Q: The target is a SpoVT-AbrB domain-containing protein, with this sequence: MKATGIVRRIDDLGRVVIPKEIRRTLRIREGDPLEIFVDREGEVILKKYSPIGELGDFAKEYADSLYEATGHIACIADRDVIIAVSGASKKEYLNKPIWSSIEQAMAERKTVQLKAGEGKPDEDEEHVKLTSQVAAPIIAEGDPIGAVILMSKDPNVKMGDLELKLVETAAGFLAKQMEQ

The starting binder is a nanobody: EVQLVESGGGLVQPGGSLRLSCAASGFPFVLALMSWVRQAPGKGLEWIGRIILGIVLDYNPSLKSLVTISRDNSKNTLYLQMNSLRAEDTATYYCAKGRLAQGDGPSYLSGLDYWGQGTTVTVSS

Predicted complex (target, then binder):
């Protein structure tokens, strides 16, 4: 736990402002759920809530199944980072930030398909231009909570309707696991 | 842990029909590439067909008129419907789980990592 030197007053409705610099550093956005903890010492702790992270073993099983079925790199992401990967190095992807096309898929609530050399990724994501990918957002009760991703670094690989259906099916099933 | 259990084999008369089942557990069944394979006594393995999502990717051309592969995702069960059976269809029938291998029919067998124990079908008078 690091001291920030920042002091804020709680108001008569129990509200306290999380400073903008802290929100930016921790990627806390408007509408993001925070989980509230109280420890034995009486401290109030706010943690980012990752609903899809509660699916831990299921997310890994789905990534493994997608990789086994297709031979493509398979990833599951929450709103911020990759939480499961199959078919590629964990050091390369696991816990790494999601990229702009994945954020867009969640924001628009639509499956994104990019062929190698197609689409318009941000300039600092030049490596994405050389990969084929499909990504489906995981939508639970109307909220995007993550994404299912298939991708290949092989420029000769084309992902088609089967891969689209697979990511959409996996995303839908993971969403149902969250809703019961 | 992946488990595949075939059932429904037995004795059937020539011209008859039989439906085999494969109960699956331990993996997301709907996303898995599933296959049927058979082995006649004293013969090598012969692939029958492959299915994913409920879409049959292909059938062995020599068997296509005899068989239909389907699945029931609510029961995690793969099916093989066989019709107009002949004595040469006597074999042990396996379901298998694997990856989408590139190539022709024989190379599909190399992508099958998990196999059931098999169920025996005997076609005889």
């Amino acid at each position: 736990m690091k001291a920030t030197g920042i002091v804020r007053r709680i108001d008569d409705l129990g509200r306290v402002v999380i400073p903008k610099e802290i929100r930016r550093t921790l990627r806390i956005r408007e509408g993001d759920p925070l989980e509230i903890f109280v420890d034995r010492e009486g401290e109030v702790i706010l943690k980012k809530y990752s609903p899809i992270g509660e699916l831990g073993d299921f997310a890994k099983e789905y990534a493994d199944s997608l990789y086994e079925a297709t031979g493509h790199i398979a990833c599951i992401a929450d709103r911020d980072v990759i939480i499961a990967v199959s078919g590629a190095s964990k050091k390369e992807y696991l816990n790494k930030p999601i990229w702009s096309s994945i954020e867009q898929a969640m924001a628009e609530r639509k499956t994104v398909q990019l062929k190698a050399g197609e689409g318009k990724p941000d300039e600092d994501e030049e490596h994405v231009k050389l990969t084929s990918q499909v990504a489906a957002p995981i939508i639970a009760e109307g909220d995007p909570i993550g994404a299912v991703i298939l991708m290949s670094k092989d420029p000769n690989v084309k992902m088609g309707d089967l891969e689209l259906k697979l990511v959409e099916t996996a995303a839908g099933f993971l969403a149902k696991q969250m809703e019961q | 842990e992946v488990q595949l259990v075939e059932s429904g084999g037995g004795l059937v008369q020539p011209g008859g029909s039989l439906r085999l089942s494969c109960a699956a557990s331990g993996f997301p069944f709907v996303l898995a590439l599933m296959s049927w394979v058979r082995q006649a006594p004293g013969k090598g393995l012969e692939w029958i067909g492959r299915i994913i999502l409920g879409i049959v990717l292909d059938y062995n051309p020599s068997l296509k008129s005899l068989v239909t592969i389907s699945r029931d995702n609510s029961k995690n069960t793969l099916y093989l419907q066989m019709n107009s059976l002949r004595a040469e269809d006597t074999a042990t029938y396996y379901c298998a789980k694997g990856r989408l291998a590139q190539g022709d029919g024989p190379s599909y067998l190399s992508g099958l990592d998990y196999w059931g124990q098999g169920t025996t079908v005997t076609v005889s008078s």

How does it sit on the target?

A: The structures and binding outcomes here are a model's predictions, not measurements. Numbering runs sequentially along each chain, not by an antibody scheme.

The binder covers a helical surface. In CDR1, Pro28 rests on target Glu61, Tyr62 and Ser65, Val30 meets target Thr169, and Leu31 nestles among target Tyr62, Ser65, Leu66, Leu166, Thr169 and Ala170. In CDR2, Ile52 and Leu53 together cover target Leu162, Lys165, Leu166 and Thr169. In CDR3, Lys97 forms a salt bridge with target Glu68, Arg99 leans on that same glutamate, and Leu100 shares a backbone hydrogen bond with target Ala69.

Q: What does editing the binder's valine 30 to phenylalanine do?

A: The variant is predicted to bind far worse than the start, with no reliable pose. An aromatic ring may be too bulky where valine meets target Thr169.

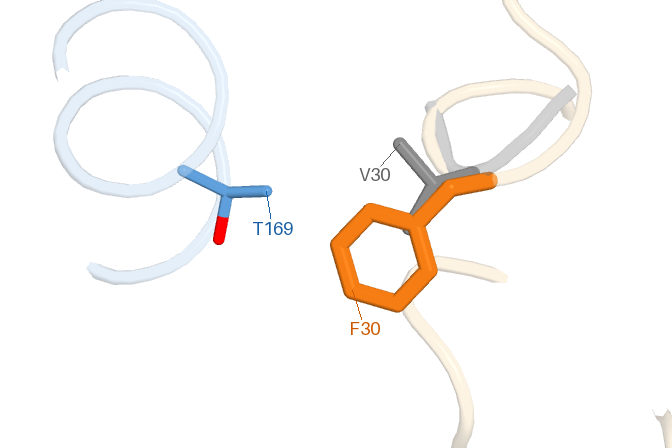
Valine 30 to phenylalanine beside target Thr169, with the old side chain gray, the new one orange and the target's residues blue. These views use one predicted model apiece and draw its polar contacts as dashes; a bond that most other predictions lack is treated as absent in the text.

Q: And leucine 31 to phenylalanine?

A: The predicted effect is negative. The ring's placement is uncertain, but it may fit the patch around target Tyr62 and Leu66 less well than leucine.

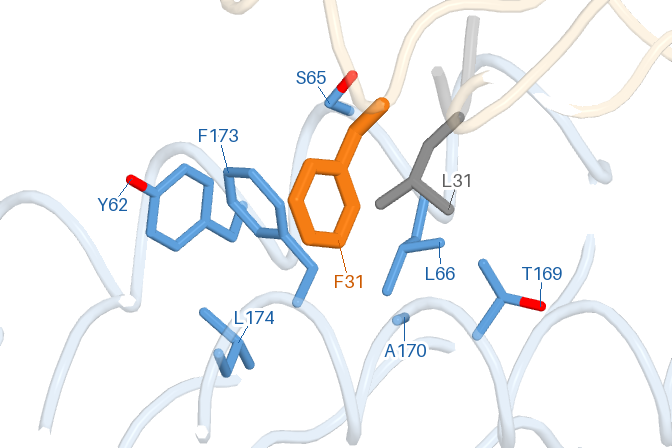
Leucine 31 to phenylalanine, with target Tyr62, Leu66 and Phe173.

Q: What about proline 28 to serine with leucine 31 to asparagine?

A: This pair is predicted to bind far worse and has no dependable pose. Two polar replacements probably give up nonpolar packing around target Tyr62, though their effects cannot be separated.

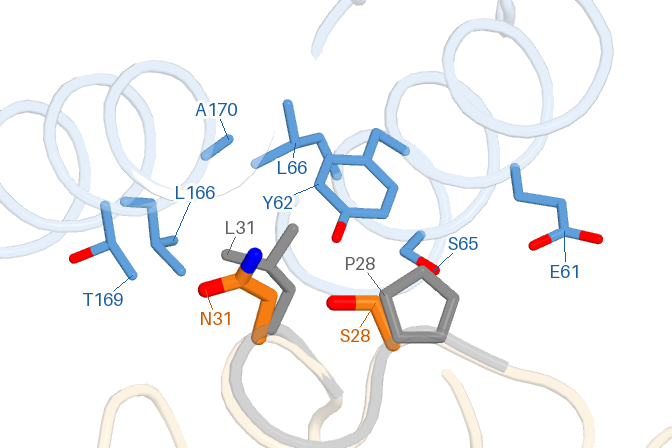
Proline 28 to serine and leucine 31 to asparagine, with target Glu61, Tyr62 and Leu66.

Q: In CDR2, how does isoleucine 52 to leucine fare?

A: Its predicted effect is strongly negative. Isoleucine lies against target Leu162 and Leu166, while leucine's contacts are uncertain. The two are the same size, so branching may matter.

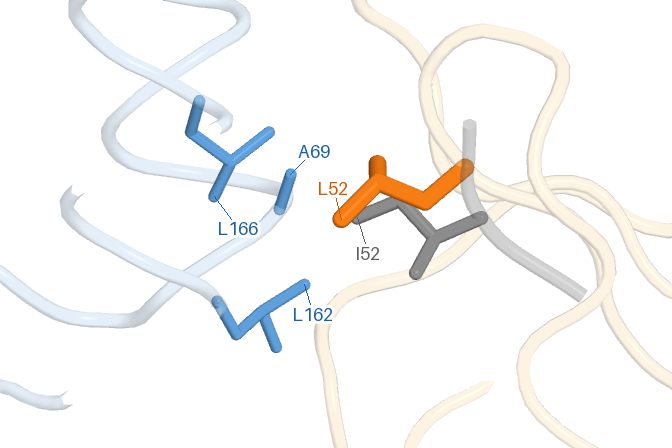
Isoleucine 52 to leucine, near target Ala69, Leu162 and Leu166.

Q: Back in CDR1, proline 28 to tryptophan?

A: Predicted binding is much worse, and no clear pose emerges. The large indole may not fit where proline meets target Glu61, Tyr62 and Ser65.

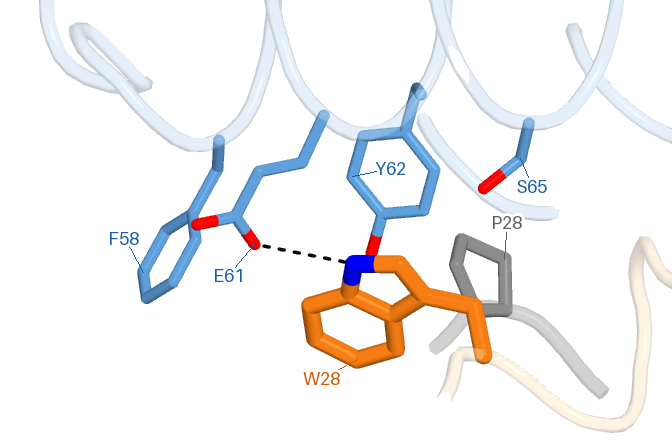
Proline 28 to tryptophan, with target Phe58, Glu61, Tyr62 and Ser65.

Q: And isoleucine 52 to serine?

A: That is also predicted to bind far worse. The pose is unresolved, but a small polar side chain presumably cannot cover the target's two leucines as isoleucine does.

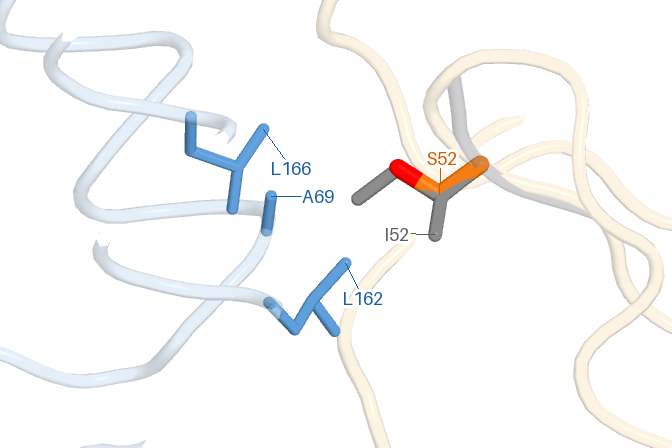
Isoleucine 52 to serine, near target Leu162 and Leu166.

Q: What happens with isoleucine 55 to leucine, also in CDR2?

A: The predicted effect is large and negative. Ile55 only grazes target Lys165 and the variant cannot be placed reliably, so contacts do not explain it.

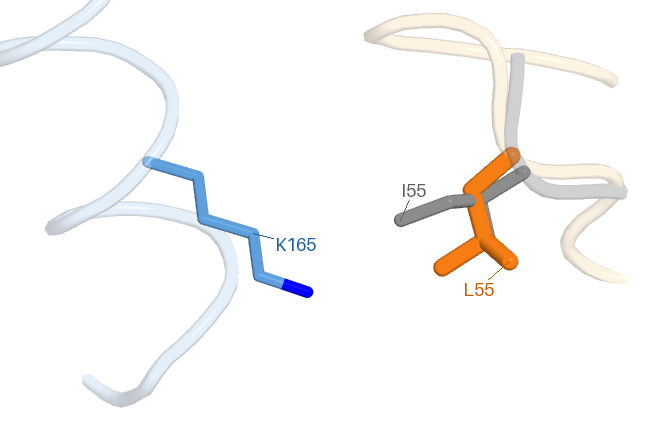
Isoleucine 55 to leucine, beside target Lys165.

Q: How about leucine 31 to glutamine?

A: It is predicted to bind much worse, without a settled pose. An amide is probably a poor partner for target Leu66, Leu166 and Ala170, which leucine covers.

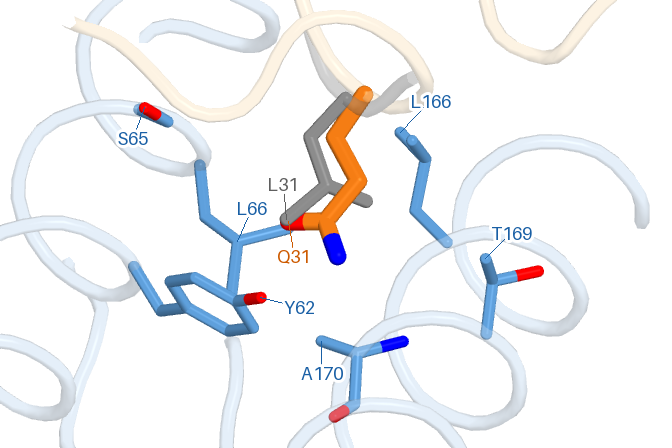
Leucine 31 to glutamine, with target Leu66, Leu166 and Ala170.

Q: And leucine 31 to isoleucine together with arginine 99 to valine in CDR3?

A: Predicted binding is about unchanged, so the start remains the running best. The pose shifts: Ile31 lies against target Glu61 and Tyr62, with a backbone hydrogen bond to target Ser65, while Val99 keeps arginine's contact with target Glu68.

Binder Ile52 trades target Leu162 for Ser65, binder Leu53 gains target Ala170 and Phe173, and binder Pro28 loses target Tyr62 and Ser65. These gains and losses may cancel.

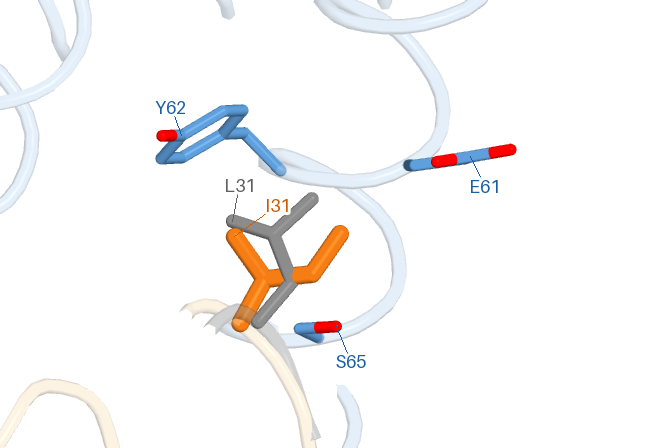
Leucine 31 to isoleucine, with target Glu61, Tyr62 and Ser65.

Q: What does arginine 99 to histidine do alone?

A: It has a negative predicted effect and leaves the pose in doubt. Histidine may sit less well against target Glu68. Lost charge need not be the cause, since neutral valine is tolerated in the paired trial.

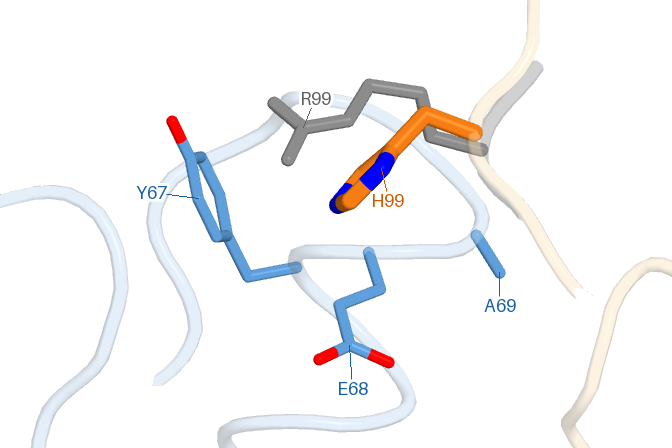
Arginine 99 to histidine, near target Tyr67, Glu68 and Ala69.

Q: Next door, glycine 98 to aspartate?

A: This variant is predicted to bind far worse, with no trustworthy pose. Glycine only brushes target Glu68 and Ala69; aspartate could crowd the loop or repel that glutamate.

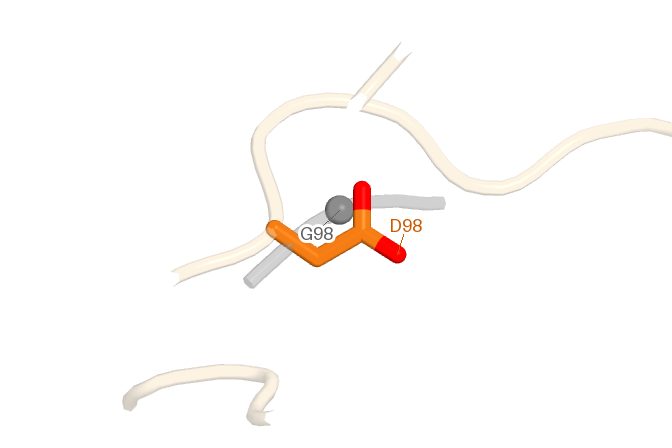
Glycine 98 to aspartate, with no target residue close enough to draw.

Q: What if leucine 31 to tyrosine accompanies arginine 99 to histidine?

A: Together their predicted effect is strongly negative, and the new contacts are unclear. The histidine edit costs less alone, suggesting that tyrosine's bulky, polar-tipped ring adds a penalty in leucine's largely nonpolar site.

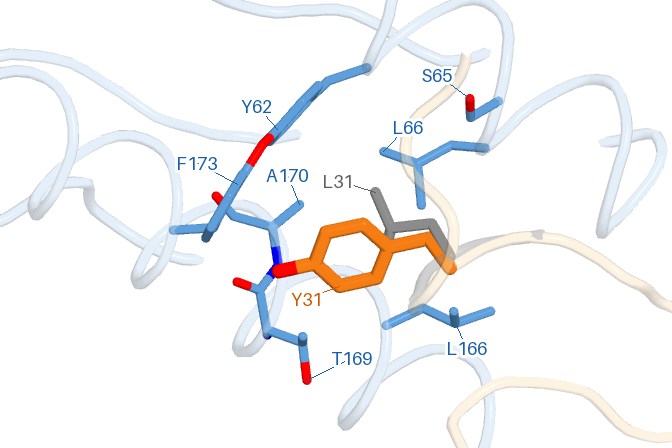
Leucine 31 to tyrosine, with target Tyr62, Leu66 and Phe173.

Q: And valine 30 to leucine?

A: Much worse binding is predicted, again without a reliable pose. Taken with phenylalanine, this suggests little spare room beside target Thr169.

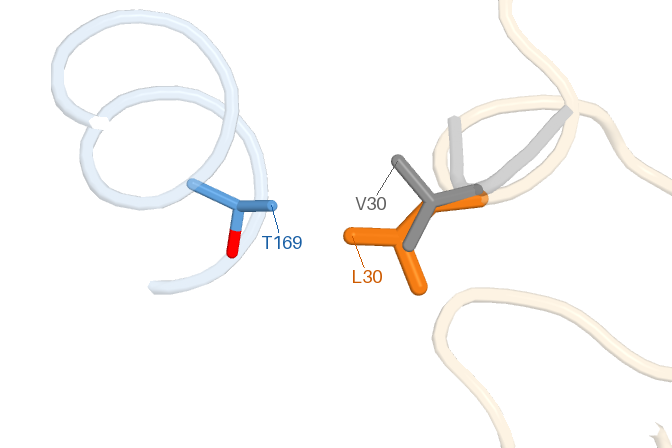
Valine 30 to leucine, beside target Thr169.

Q: How about proline 28 to isoleucine with leucine 100 to methionine?

A: The pair is predicted to bind better and becomes the running best. Ile28 keeps proline's contacts with target Glu61, Tyr62 and Ser65. Met100 retains the backbone bond to target Ala69 and also reaches target Thr70, while binder Asp113 comes near the like-charged target Glu68. The added packing may help, but neither edit can be credited alone.

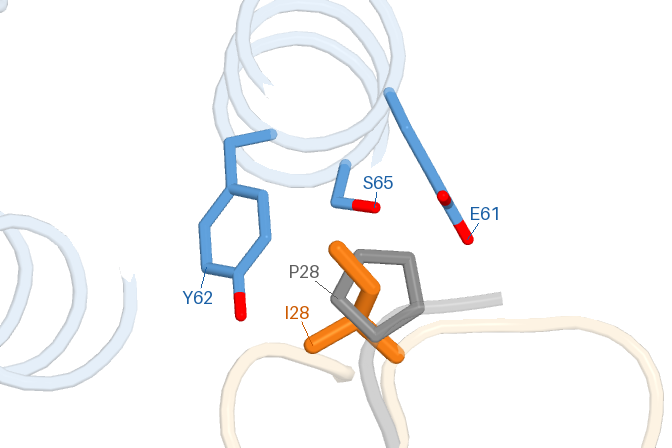
Proline 28 to isoleucine, with target Glu61, Tyr62 and Ser65.

Q: On that design, what does glycine 111 to alanine in CDR3 do?

A: The predicted effect is positive, and the edit is carried forward. Neither residue makes lasting contact with the target, and binder Met100 loses its backbone bond to target Ala69, so contacts do not explain the gain. Alanine might restrain the loop.

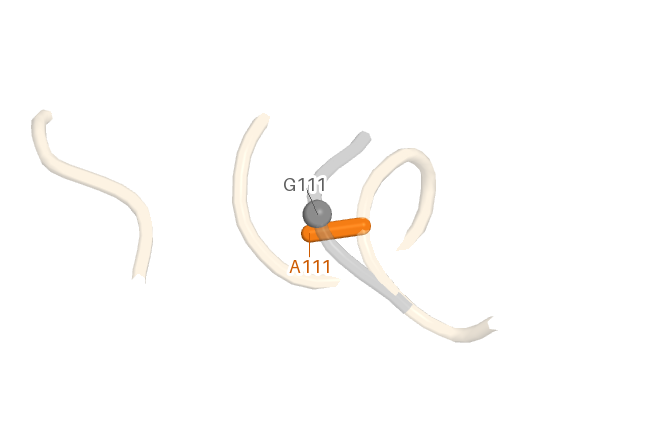
Glycine 111 to alanine, with no target residue near enough to show.

Q: And leucine 33 to phenylalanine, in CDR1?

A: It is predicted to bind far worse than the running best. Either side chain only skims target Ala69, but binder Met100 loses its contact with target Thr70. The ring may disturb CDR3.

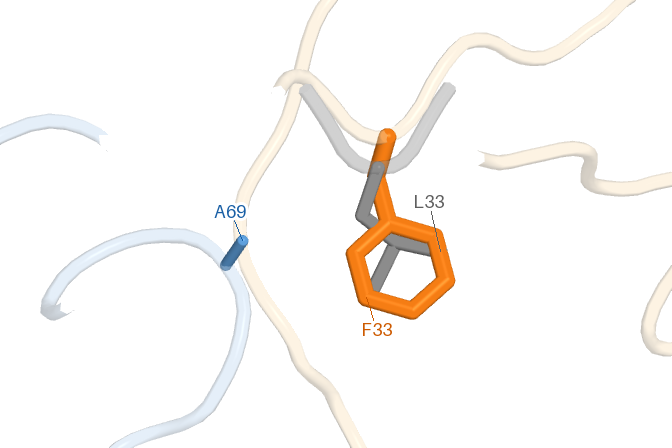
Leucine 33 to phenylalanine, beside target Ala69.

Q: How does leucine 31 to phenylalanine fare in this background?

A: Again the predicted effect is negative, so leucine stays. The ring keeps target Tyr62, Ser65, Leu66 and Ala170 but exchanges Thr169 for Phe173. Binder Val30 also loses target Thr169, although binder Met100 regains its backbone bond. Uncovering that threonine may outweigh the gains.

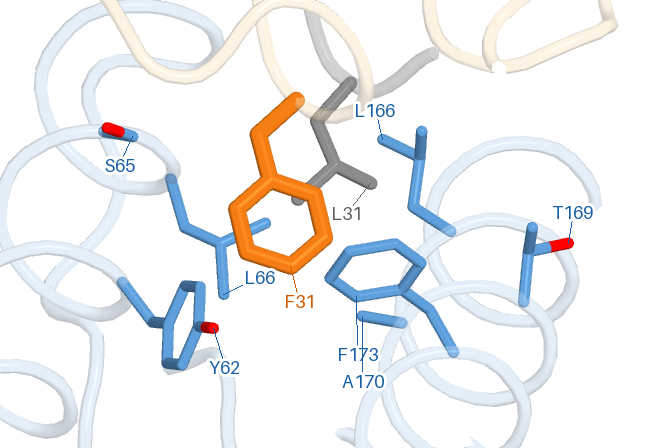
Leucine 31 to phenylalanine, with target Tyr62, Thr169 and Phe173.

Q: What about methionine 100 to asparagine?

A: This is predicted to bind better and becomes the running best. Methionine rests on target Thr70. Asparagine keeps that contact, adds packing against target Ala69, hydrogen-bonds to that alanine's backbone, and pairs backbone to backbone with target Glu68. A short polar side chain plausibly suits the exposed backbone groups at this helix end.

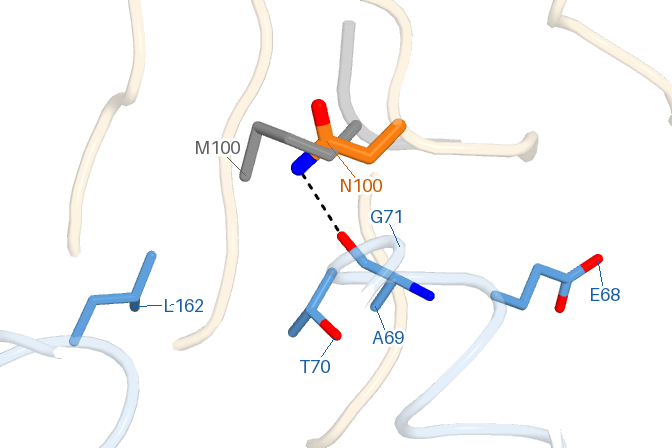
Methionine 100 to asparagine, with target Glu68, Ala69, Thr70 and Gly71.

Q: Which design is best overall?

A: It carries proline 28 to isoleucine, leucine 100 to asparagine and glycine 111 to alanine. It is predicted to bind far better than the start, with a confidently modelled interface.

Its sequence is: EVQLVESGGGLVQPGGSLRLSCAASGFIFVLALMSWVRQAPGKGLEWIGRIILGIVLDYNPSLKSLVTISRDNSKNTLYLQMNSLRAEDTATYYCAKGRNAQGDGPSYLSALDYWGQGTTVTVSS

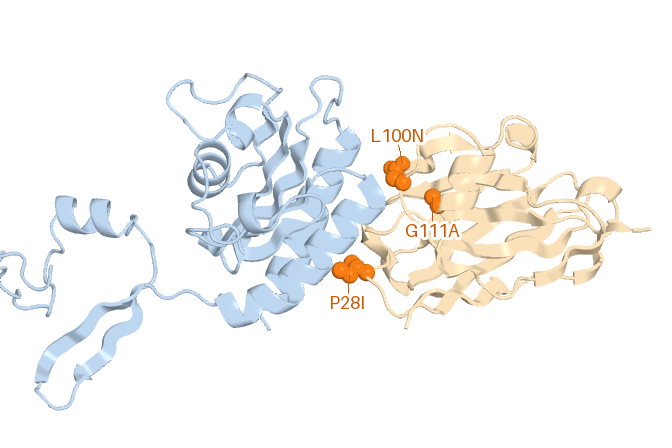
The whole final complex, with the target pale blue, the binder pale orange and side chains that differ from the start as orange spheres.

Q: What does this target want from a binder?

A: The predictions favor closely fitting aliphatic side chains across its helices: binder Ile28 on target Glu61 and Tyr62, Val30 on target Thr169 and Phe173, and Leu31 among target Tyr62, Ser65, Leu66 and Ala170. Binder Leu33 meets target Ala69, while binder Ile52 and Leu53 cover the patch around target Leu166.

In CDR3, they favor Lys97 paired with target Glu68, Asn100 hydrogen-bonding to the target's backbone, and alanine over glycine at 111.

They disfavor aromatic rings at binder positions 28, 30, 31 and 33, polar replacements at 31 and 52, aspartate at 98 and histidine at 99. Even leucine at 30, 52 or 55 is predicted to bind far worse, so shape appears to matter alongside hydrophobicity.